Client: The target is an Activator of HSP90 ATPase 1 family protein from Saprospiraceae, and the site spans a helix and nearby strands and loops. The binder is a nanobody, numbered sequentially rather than by an antibody scheme.

Target sequence: MARKQIKLEYIFRASPAIIYTFVTTPECLVRWYCDDVDITGEVYTFIWSNHGEIAYMIDDIEEERVRYKWKNASENEYLEFRIFKADITNETIMEIIDFCDEDEVQETTDLWNTLMVDLKKESGG

Starting nanobody: QLQLVESGGGLVQAGGSMRLSCAASRNIIKFRMGWHRQAPGKQRELVAKILLGSTSYADSVKGRFTISRDNTKNTVYLQMNSLKVEDTAVYYCAARAGSPGEWYWGQGTQVTVSS

Predicted complex (target, then binder):
């Protein structure tokens, strides 16, 4: 199955610092993304219903960019969050870069949309 | 640990119908759920998958099989109609969290379609 890059964009009222915290800290991640998170060094274990998935945080620019590489991902694939302020509206923009099978693009997009509803609610807008 | 338990398999005549169930021990709403099958001497193949409300099917079963889920019971179903001898296989329930995650497998249930 061919692999596709997905690039999605979402707008938040919360500051870049707050959104960065929501994509990096266990206390915030469990409010929208997963059920639990264990961290040892740069190794994150994201847990859903006692099922864990391991990722490595391979790039971290505070309040600007976070990149996770899933343990079994191919060398060129990752999950990235890019965070910045919109110049005119003073809103926070978060871009998500993810990868999936070609036939899973729409459903992966739908999942991110669902997760982003929760993230917006938990982060104040 | 998430546990997946399949049921509903057995022997059925060609042209018949059968419904498989997969009971999950925990909440599966954020999981991609799937049915895979493995016929003797063949590689395991995806039959159907469901994430949220989106479904997809292998060409060989499209129009005959329907995947569905009941999130209140943490259960996924595979309704199999117009069964053919070539549908004979061990059917596995599977779950995958995240986009690049590995499939987590149930124990499988045998479906045998006799002519």
């Amino acid at each position: 199955m061919a692999r596709k890059q997905i690039k999605l964009e979402y707008i938040f009222r919360a500051s870049p610092a707050i959104i960065y915290t929501f994509v990096t800290t266990p206390e915030c991640l469990v409010r929208w993304y997963c059920d639990d998170v264990d961290i040892t060094g740069e190794v994150y274990t994201f847990i859903w219903s006692n099922h864990g998935e391991i990722a490595y945080m391979i790039d971290d620019i505070e309040e600007e960019r976070v990149r996770y590489k899933w343990k079994n991902a191919s060398e060129n694939e990752y999950l990235e969050f890019r965070i910045f302020k919109a110049d005119i509206t003073n809103e926070t923009i978060m871009e998500i870069i993810d990868f999936c099978d070609e036939d899973e693009v729409q459903e992966t997009t739908d999942l991110w949309n669902t997760l982003m509803v929760d993230l917006k609610k938990e982060s104040g807008g | 640990q998430l546990q997946l338990v399949e049921s509903g398999g057995g022997l059925v005549q060609a042209g018949g119908s059968m419904r498989l169930s997969c009971a999950a021990s925990r909440n599966i709403i954020k999981f991609r759920m799937g049915w895979h099958r493995q016929a003797p001497g063949k590689q395991r193949e995806l039959v159907a998958k469901i994430l949220l409300g989106s479904t997809s099917y292998a060409d060989s079963v499209k129009g005959r099989f329907t995947i569905s889920r009941d999130n209140t019971k943490n259960t996924v179903y595979l309704q199999m109609n117009s069964l053919k001898v070539e549908d004979t296989a061990v059917y596995y329930c599977a779950a995958r969290a995240g986009s690049p995650g590995e499939w987590y497998w149930g124990q499988g249930t045998q479906v045998t379609v006799s002519s």

What does the site offer?

Consultant: The target presents acidic Asp103, Glu104 and Glu107, hydrophobic Leu111 and Leu115, and aromatic Trp48, His51 and Trp70. All structures and binding effects here are computed, not measured.

Client: Nanobody Arg32, in CDR1, forms salt bridges with target Glu104 and Glu107, and Ser54, in CDR2, touches that same Glu107. Is Arg32Asn + Ser54Arg expected to keep, gain or lose binding?

Consultant: Likely to lose it heavily against the start. No reliable bound arrangement emerges. Lost charge pairing is a plausible cause, but either mutation could contribute.

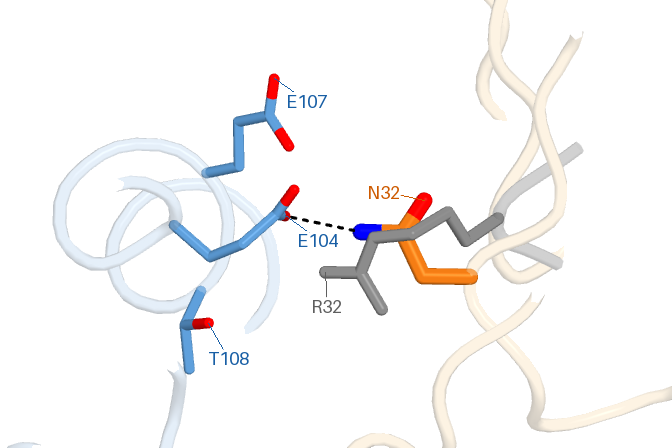
Arg32Asn, with the old side chain gray, the new one orange, and target Glu104, Glu107 and Thr108 blue. Dashes in these pictures mark polar contacts in a single prediction; the text counts only contacts that most of the models share.

Client: Nanobody Arg96, in CDR3, also pairs with target Glu104. Does Arg32Asn + Arg96Asn bind less or more avidly than the start?

Consultant: Far less avidly, by prediction. The nanobody cannot be placed with confidence, probably because two positive charges facing the acidic patch are gone.

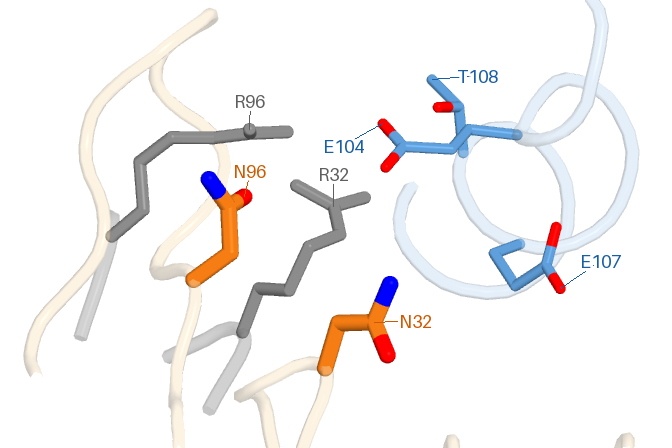
Arg32Asn + Arg96Asn near target Glu104, Glu107 and Thr108.

Client: Nanobody Ala97 rests on target Trp48. Quick check on Ala97Thr: gain, loss, or wash?

Consultant: A predicted gain, making this the best design so far. Threonine keeps that contact and hydrogen-bonds to target Glu53, which may outweigh the bond nanobody Ser99 loses to the target backbone.

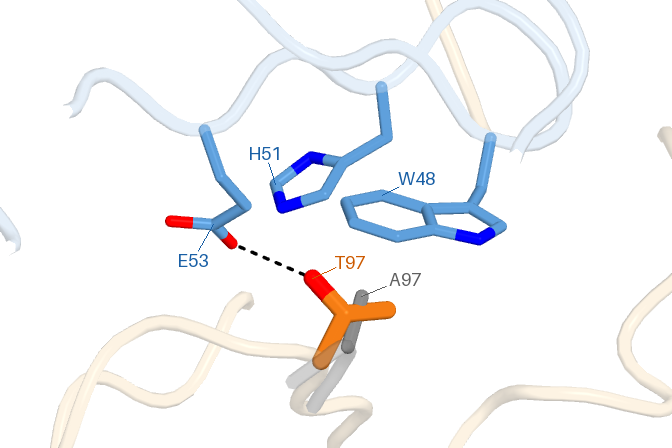
Ala97Thr beside target Trp48, His51 and Glu53.

Client: Nanobody Phe31 touches target Trp48, Ser49 and His51, while Gly98 hydrogen-bonds through its backbone to target Trp70. What is expected from adding Phe31Ile + Gly98Ile?

Consultant: A likely gain, and both carry forward. Ile31 keeps only target Trp48, but Ile98 lies against target Trp48, Glu53 and Trp70. Covering those rings plausibly helps, though neither mutation can be credited alone.

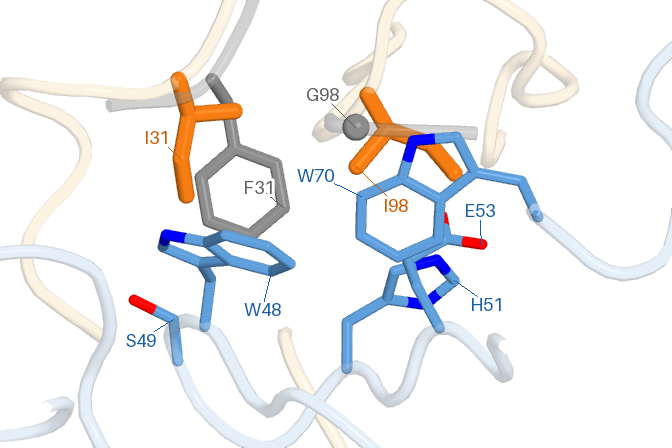
Phe31Ile + Gly98Ile among target Trp48, Ser49, His51, Glu53 and Trp70.

Client: Arg32Ser + Arg96Gly replaces both arginines paired with target Glu104. Less or more avid than the best design so far?

Consultant: Far less, as modelled, with no dependable picture of the complex. Small neutral residues presumably cannot replace arginine's reach and charge.

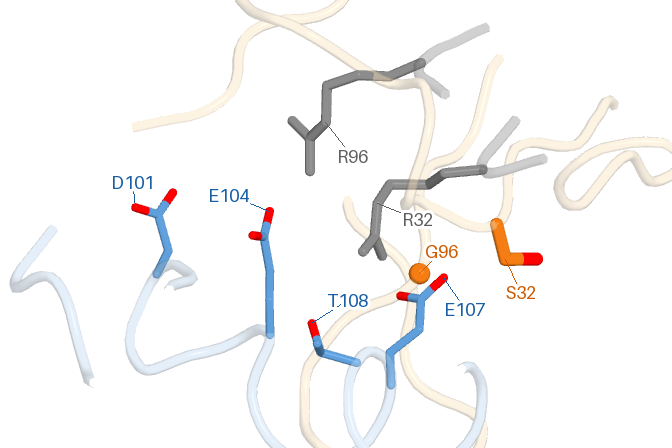
Arg32Ser + Arg96Gly near target Asp101, Glu104 and Glu107.

Client: Nanobody Pro100 sits against target Trp70 and Ala73, and Tyr104 against target His51. Pro100Arg + Tyr104Arg: gain, loss, or wash?

Consultant: A computed loss. Arg104 hydrogen-bonds to target His51. Arg100 pairs with target Glu77, but leaves the tryptophan and approaches target Arg3. Repulsion and lost packing may outweigh the new bonds.

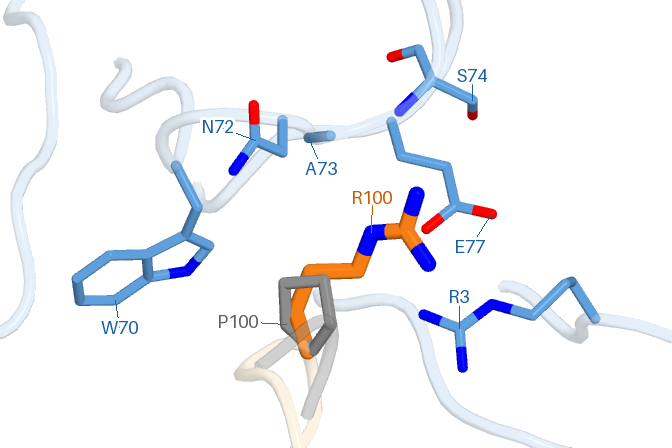
Pro100Arg with target Arg3, Trp70, Ala73 and Glu77.

Client: Nanobody Lys30 reaches the target's Trp32 backbone, Leu115 and Asp118. Should Lys30Trp + Pro100Val, which also replaces that proline, keep, gain or lose binding?

Consultant: It is expected to lose binding. Val100 preserves proline's partners. Trp30 trades lysine's contacts for target Leu111 and Thr114, while nanobody Leu51 comes away from Leu111, suggesting that the bulky ring crowds it out.

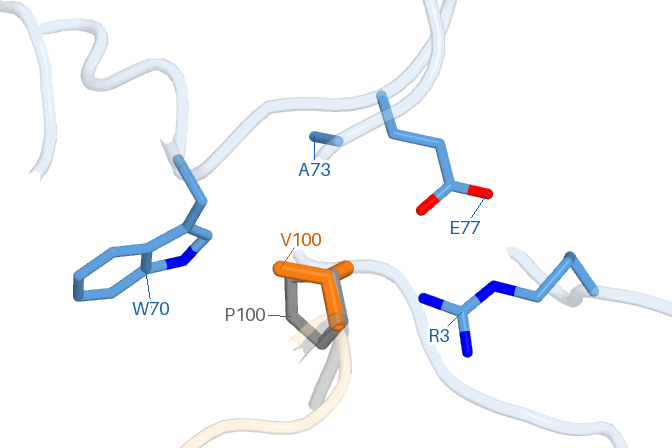
Pro100Val with target Arg3, Trp70, Ala73 and Glu77.

Client: Arg32Lys + Ile98Thr alters the arginine at the target's acidic patch and the isoleucine on its tryptophans. Does it bind less or more avidly?

Consultant: Far less avidly, in the prediction. Lys32 keeps both salt bridges but loses arginine's packing, and Thr98 keeps the same neighbors with less hydrophobic surface. Either difference could be responsible.

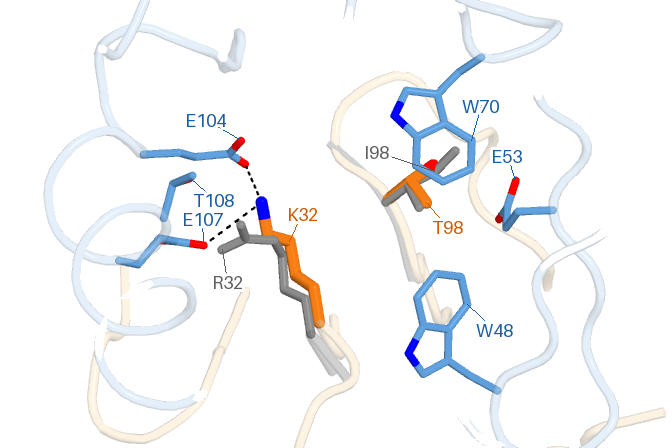
Arg32Lys + Ile98Thr with target Trp48, Trp70, Glu104 and Glu107.

Client: Nanobody Lys30 pairs with target Asp118, and Thr97 touches target Trp48 and His51 while bonding to Glu53. Lys30Asn + Thr97Val: gain, loss, or wash?

Consultant: A predicted gain, and this becomes the best design so far. Asn30 settles against target Leu111, and Val97 keeps both aromatic partners without the hydrogen bond. The old polar links seem dispensable, and valine may suit the rings better, but the two effects are not separated.

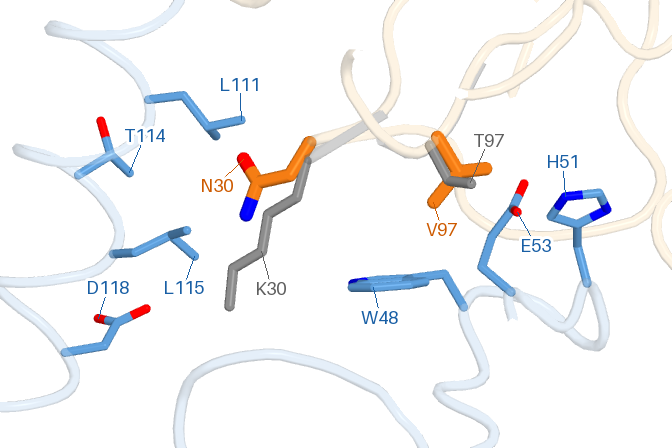
Lys30Asn + Thr97Val with target Trp48, His51, Glu53, Leu111 and Asp118.

Client: With Asn30 now against target Leu111, is Asn30Ile expected to keep, gain or lose binding?

Consultant: Likely to lose a great deal. Ile30 touches the same leucine, so the local contacts do not explain it. Farther off, nanobody Arg32 loses its bridge to target Glu107, although Arg96 gains one to target Asp101.

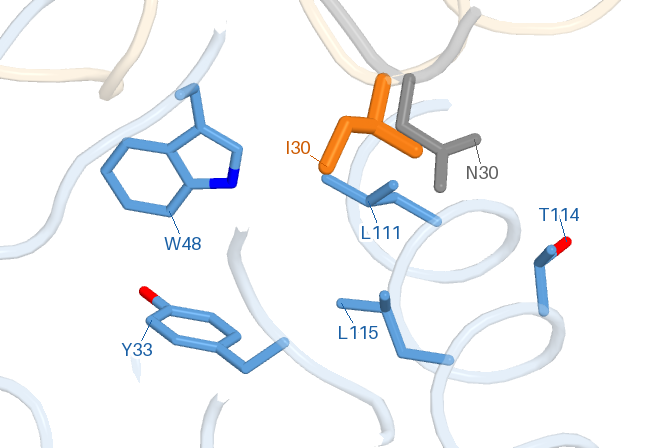
Asn30Ile near target Trp48, Leu111, Thr114 and Leu115.

Client: Nanobody Leu52 lies on target Asp110 and Leu111, while Glu102 only grazes target Asn72. Is Leu52Val + Glu102Pro less or more avid?

Consultant: Much less, as computed. Pro102 meets the asparagine, but Val52 loses the aspartate, and nanobody Arg32 loses its bridge to target Glu107. The shorter side chain may loosen the hold on the helix.

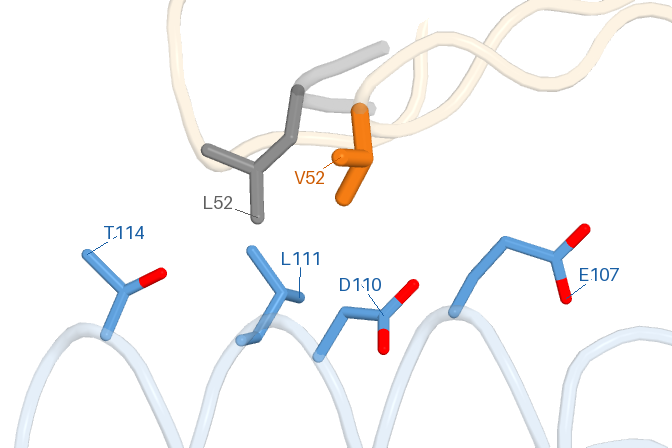
Leu52Val beside target Glu107, Asp110, Leu111 and Thr114.

Client: Nanobody Arg26 touches target Ser49 and Asn50, and Arg32 bridges the two glutamates. Arg26Ser + Arg32Tyr: gain, loss, or wash?

Consultant: A large predicted loss. Ser26 retains only target Ser49. Tyr32 touches target Glu104 and hydrogen-bonds to Thr108 nearby, probably a poor exchange for the salt bridges.

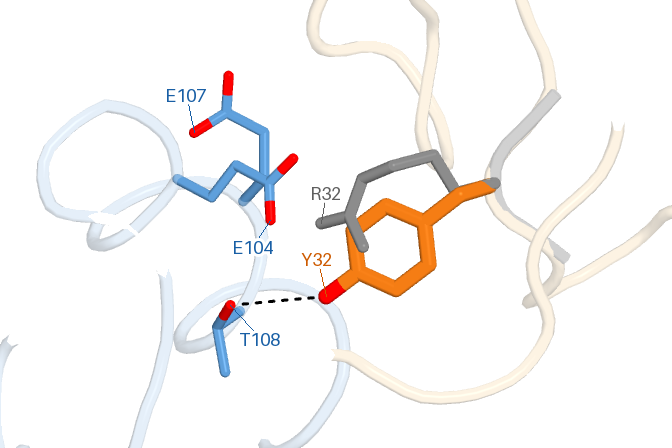
Arg32Tyr facing target Glu104, Glu107 and Thr108.

Client: Nanobody Ile98 covers target Trp48, Glu53 and Trp70. Would Ile98Tyr keep, gain or lose binding?

Consultant: A steep loss is expected. Tyrosine hydrogen-bonds to target Glu53 and Asn72 but leaves Trp48, suggesting that hydrophobic fit matters more here than added polar bonds.

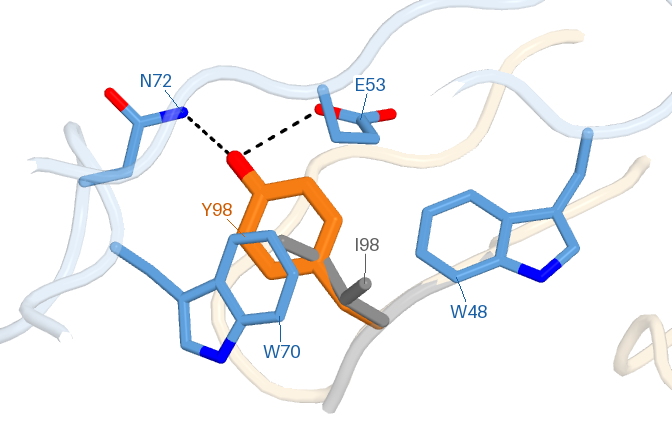
Ile98Tyr among target Trp48, Glu53, Trp70 and Asn72.

Client: What about Leu52Val alone, where leucine meets target Asp110 and Leu111: less or more avid?

Consultant: Far less, by prediction, so this mutation does harm even without Glu102Pro. Valine again misses the aspartate, and nanobody Asn27 and Arg32 lose their bonds to target Ser49 and Glu107, respectively. Leucine's length may help seat the wider interface.

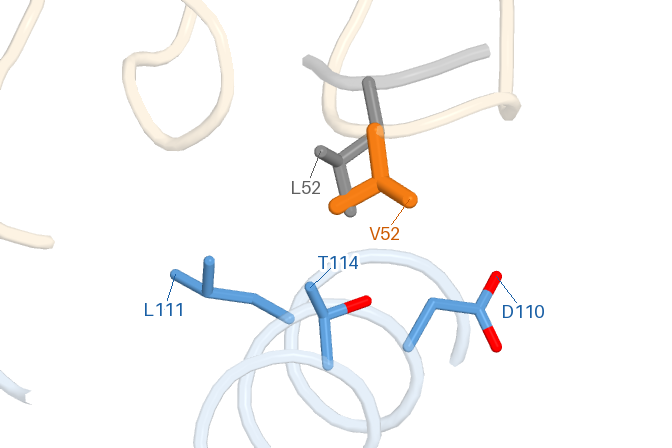
Leu52Val against target Asp110, Leu111 and Thr114.

Client: Nanobody Ile31 now just brushes target Ser49, while Ser99 bonds to the target's Phe99 backbone and touches its Cys100. Ile31Val + Ser99Met: gain, loss, or wash?

Consultant: A large modelled loss. Val31 has no lasting contact, and Met99 reaches target Tyr33, Trp70 and Trp112 instead of serine's partners. Losing the hydrogen bond and adding bulk may unsettle CDR3.

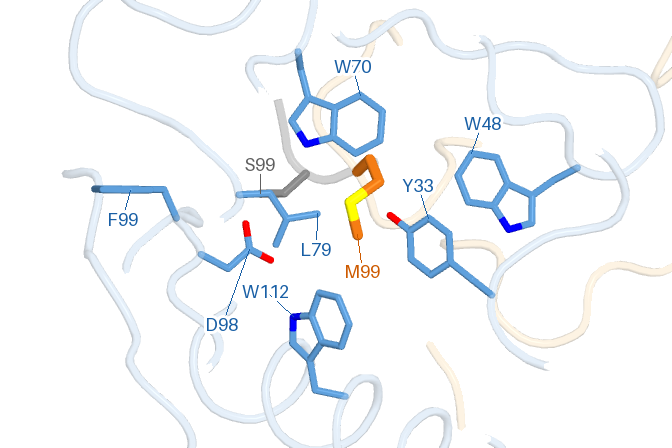
Ser99Met among target Tyr33, Trp70, Phe99 and Trp112.

Client: Returning to the isoleucine on target Trp48, Glu53 and Trp70, how is Ile98Met expected to affect binding?

Consultant: Likely to weaken it greatly. Methionine keeps both tryptophans but loses the glutamate, and nanobody Ser54 leaves target Glu107. Hydrophobicity alone seems insufficient; isoleucine's stiffer, branched shape may matter too.

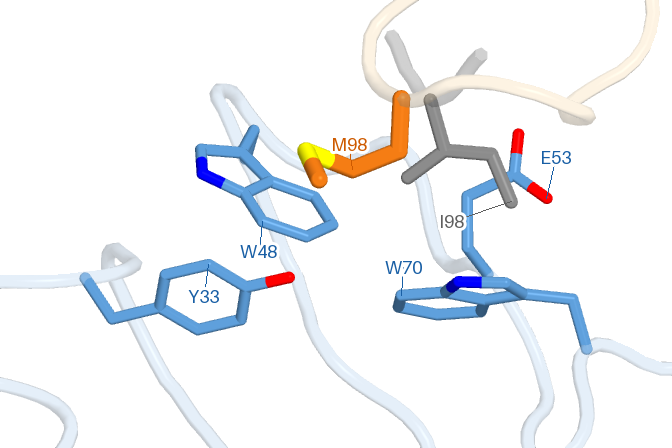
Ile98Met with target Tyr33, Trp48, Glu53 and Trp70.

Client: Does Arg32Asn alone, replacing the partner of target Glu104 and Glu107, bind less or more avidly?

Consultant: Far less avidly, as computed. Asn32 manages a hydrogen bond to target Glu104, but both salt bridges vanish. This supports a need for arginine's charge and reach.

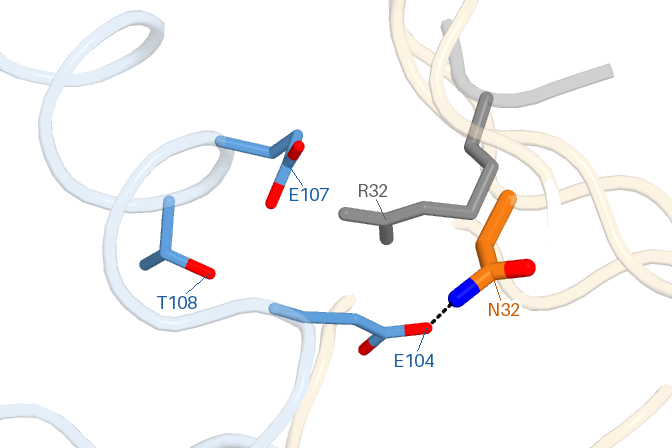
Arg32Asn facing target Glu104, Glu107 and Thr108.

Client: Which design comes out best overall?

Consultant: The start plus Lys30Asn + Phe31Ile + Ala97Val + Gly98Ile. It is predicted to bind far better than the start, with a confidently modelled interface.

Its sequence: QLQLVESGGGLVQAGGSMRLSCAASRNIINIRMGWHRQAPGKQRELVAKILLGSTSYADSVKGRFTISRDNTKNTVYLQMNSLKVEDTAVYYCAARVISPGEWYWGQGTQVTVSS

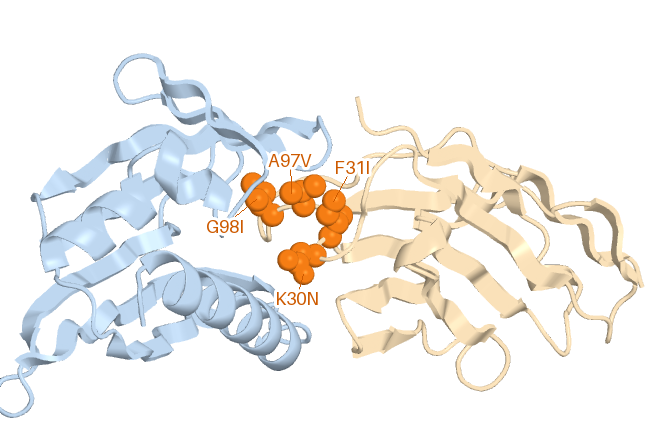
The whole final complex, with the target pale blue, the nanobody pale orange, and side chains differing from the start as orange spheres.

Client: So what does this target want from a binder?

Consultant: The predictions favor positive charge at the target's acidic patch, supplied by nanobody Arg32, Lys49 and Arg96, with the clearest evidence for Arg32. On the target's aromatic patch they favor branched hydrophobic side chains, nanobody Val97 and especially Ile98. Along the helix, they favor the nanobody's full-length Leu52 and compact, polar Asn30. Small, hydrogen-bonding Ser99 and rigid Pro100 also look worth keeping, though they change only in paired mutations.

They argue against neutralizing binder position 32, shortening 52, putting isoleucine at 30, or using tyrosine or methionine at 98. Less certainly, they discourage bulk at 30 and 99 and positive charge near target Arg3.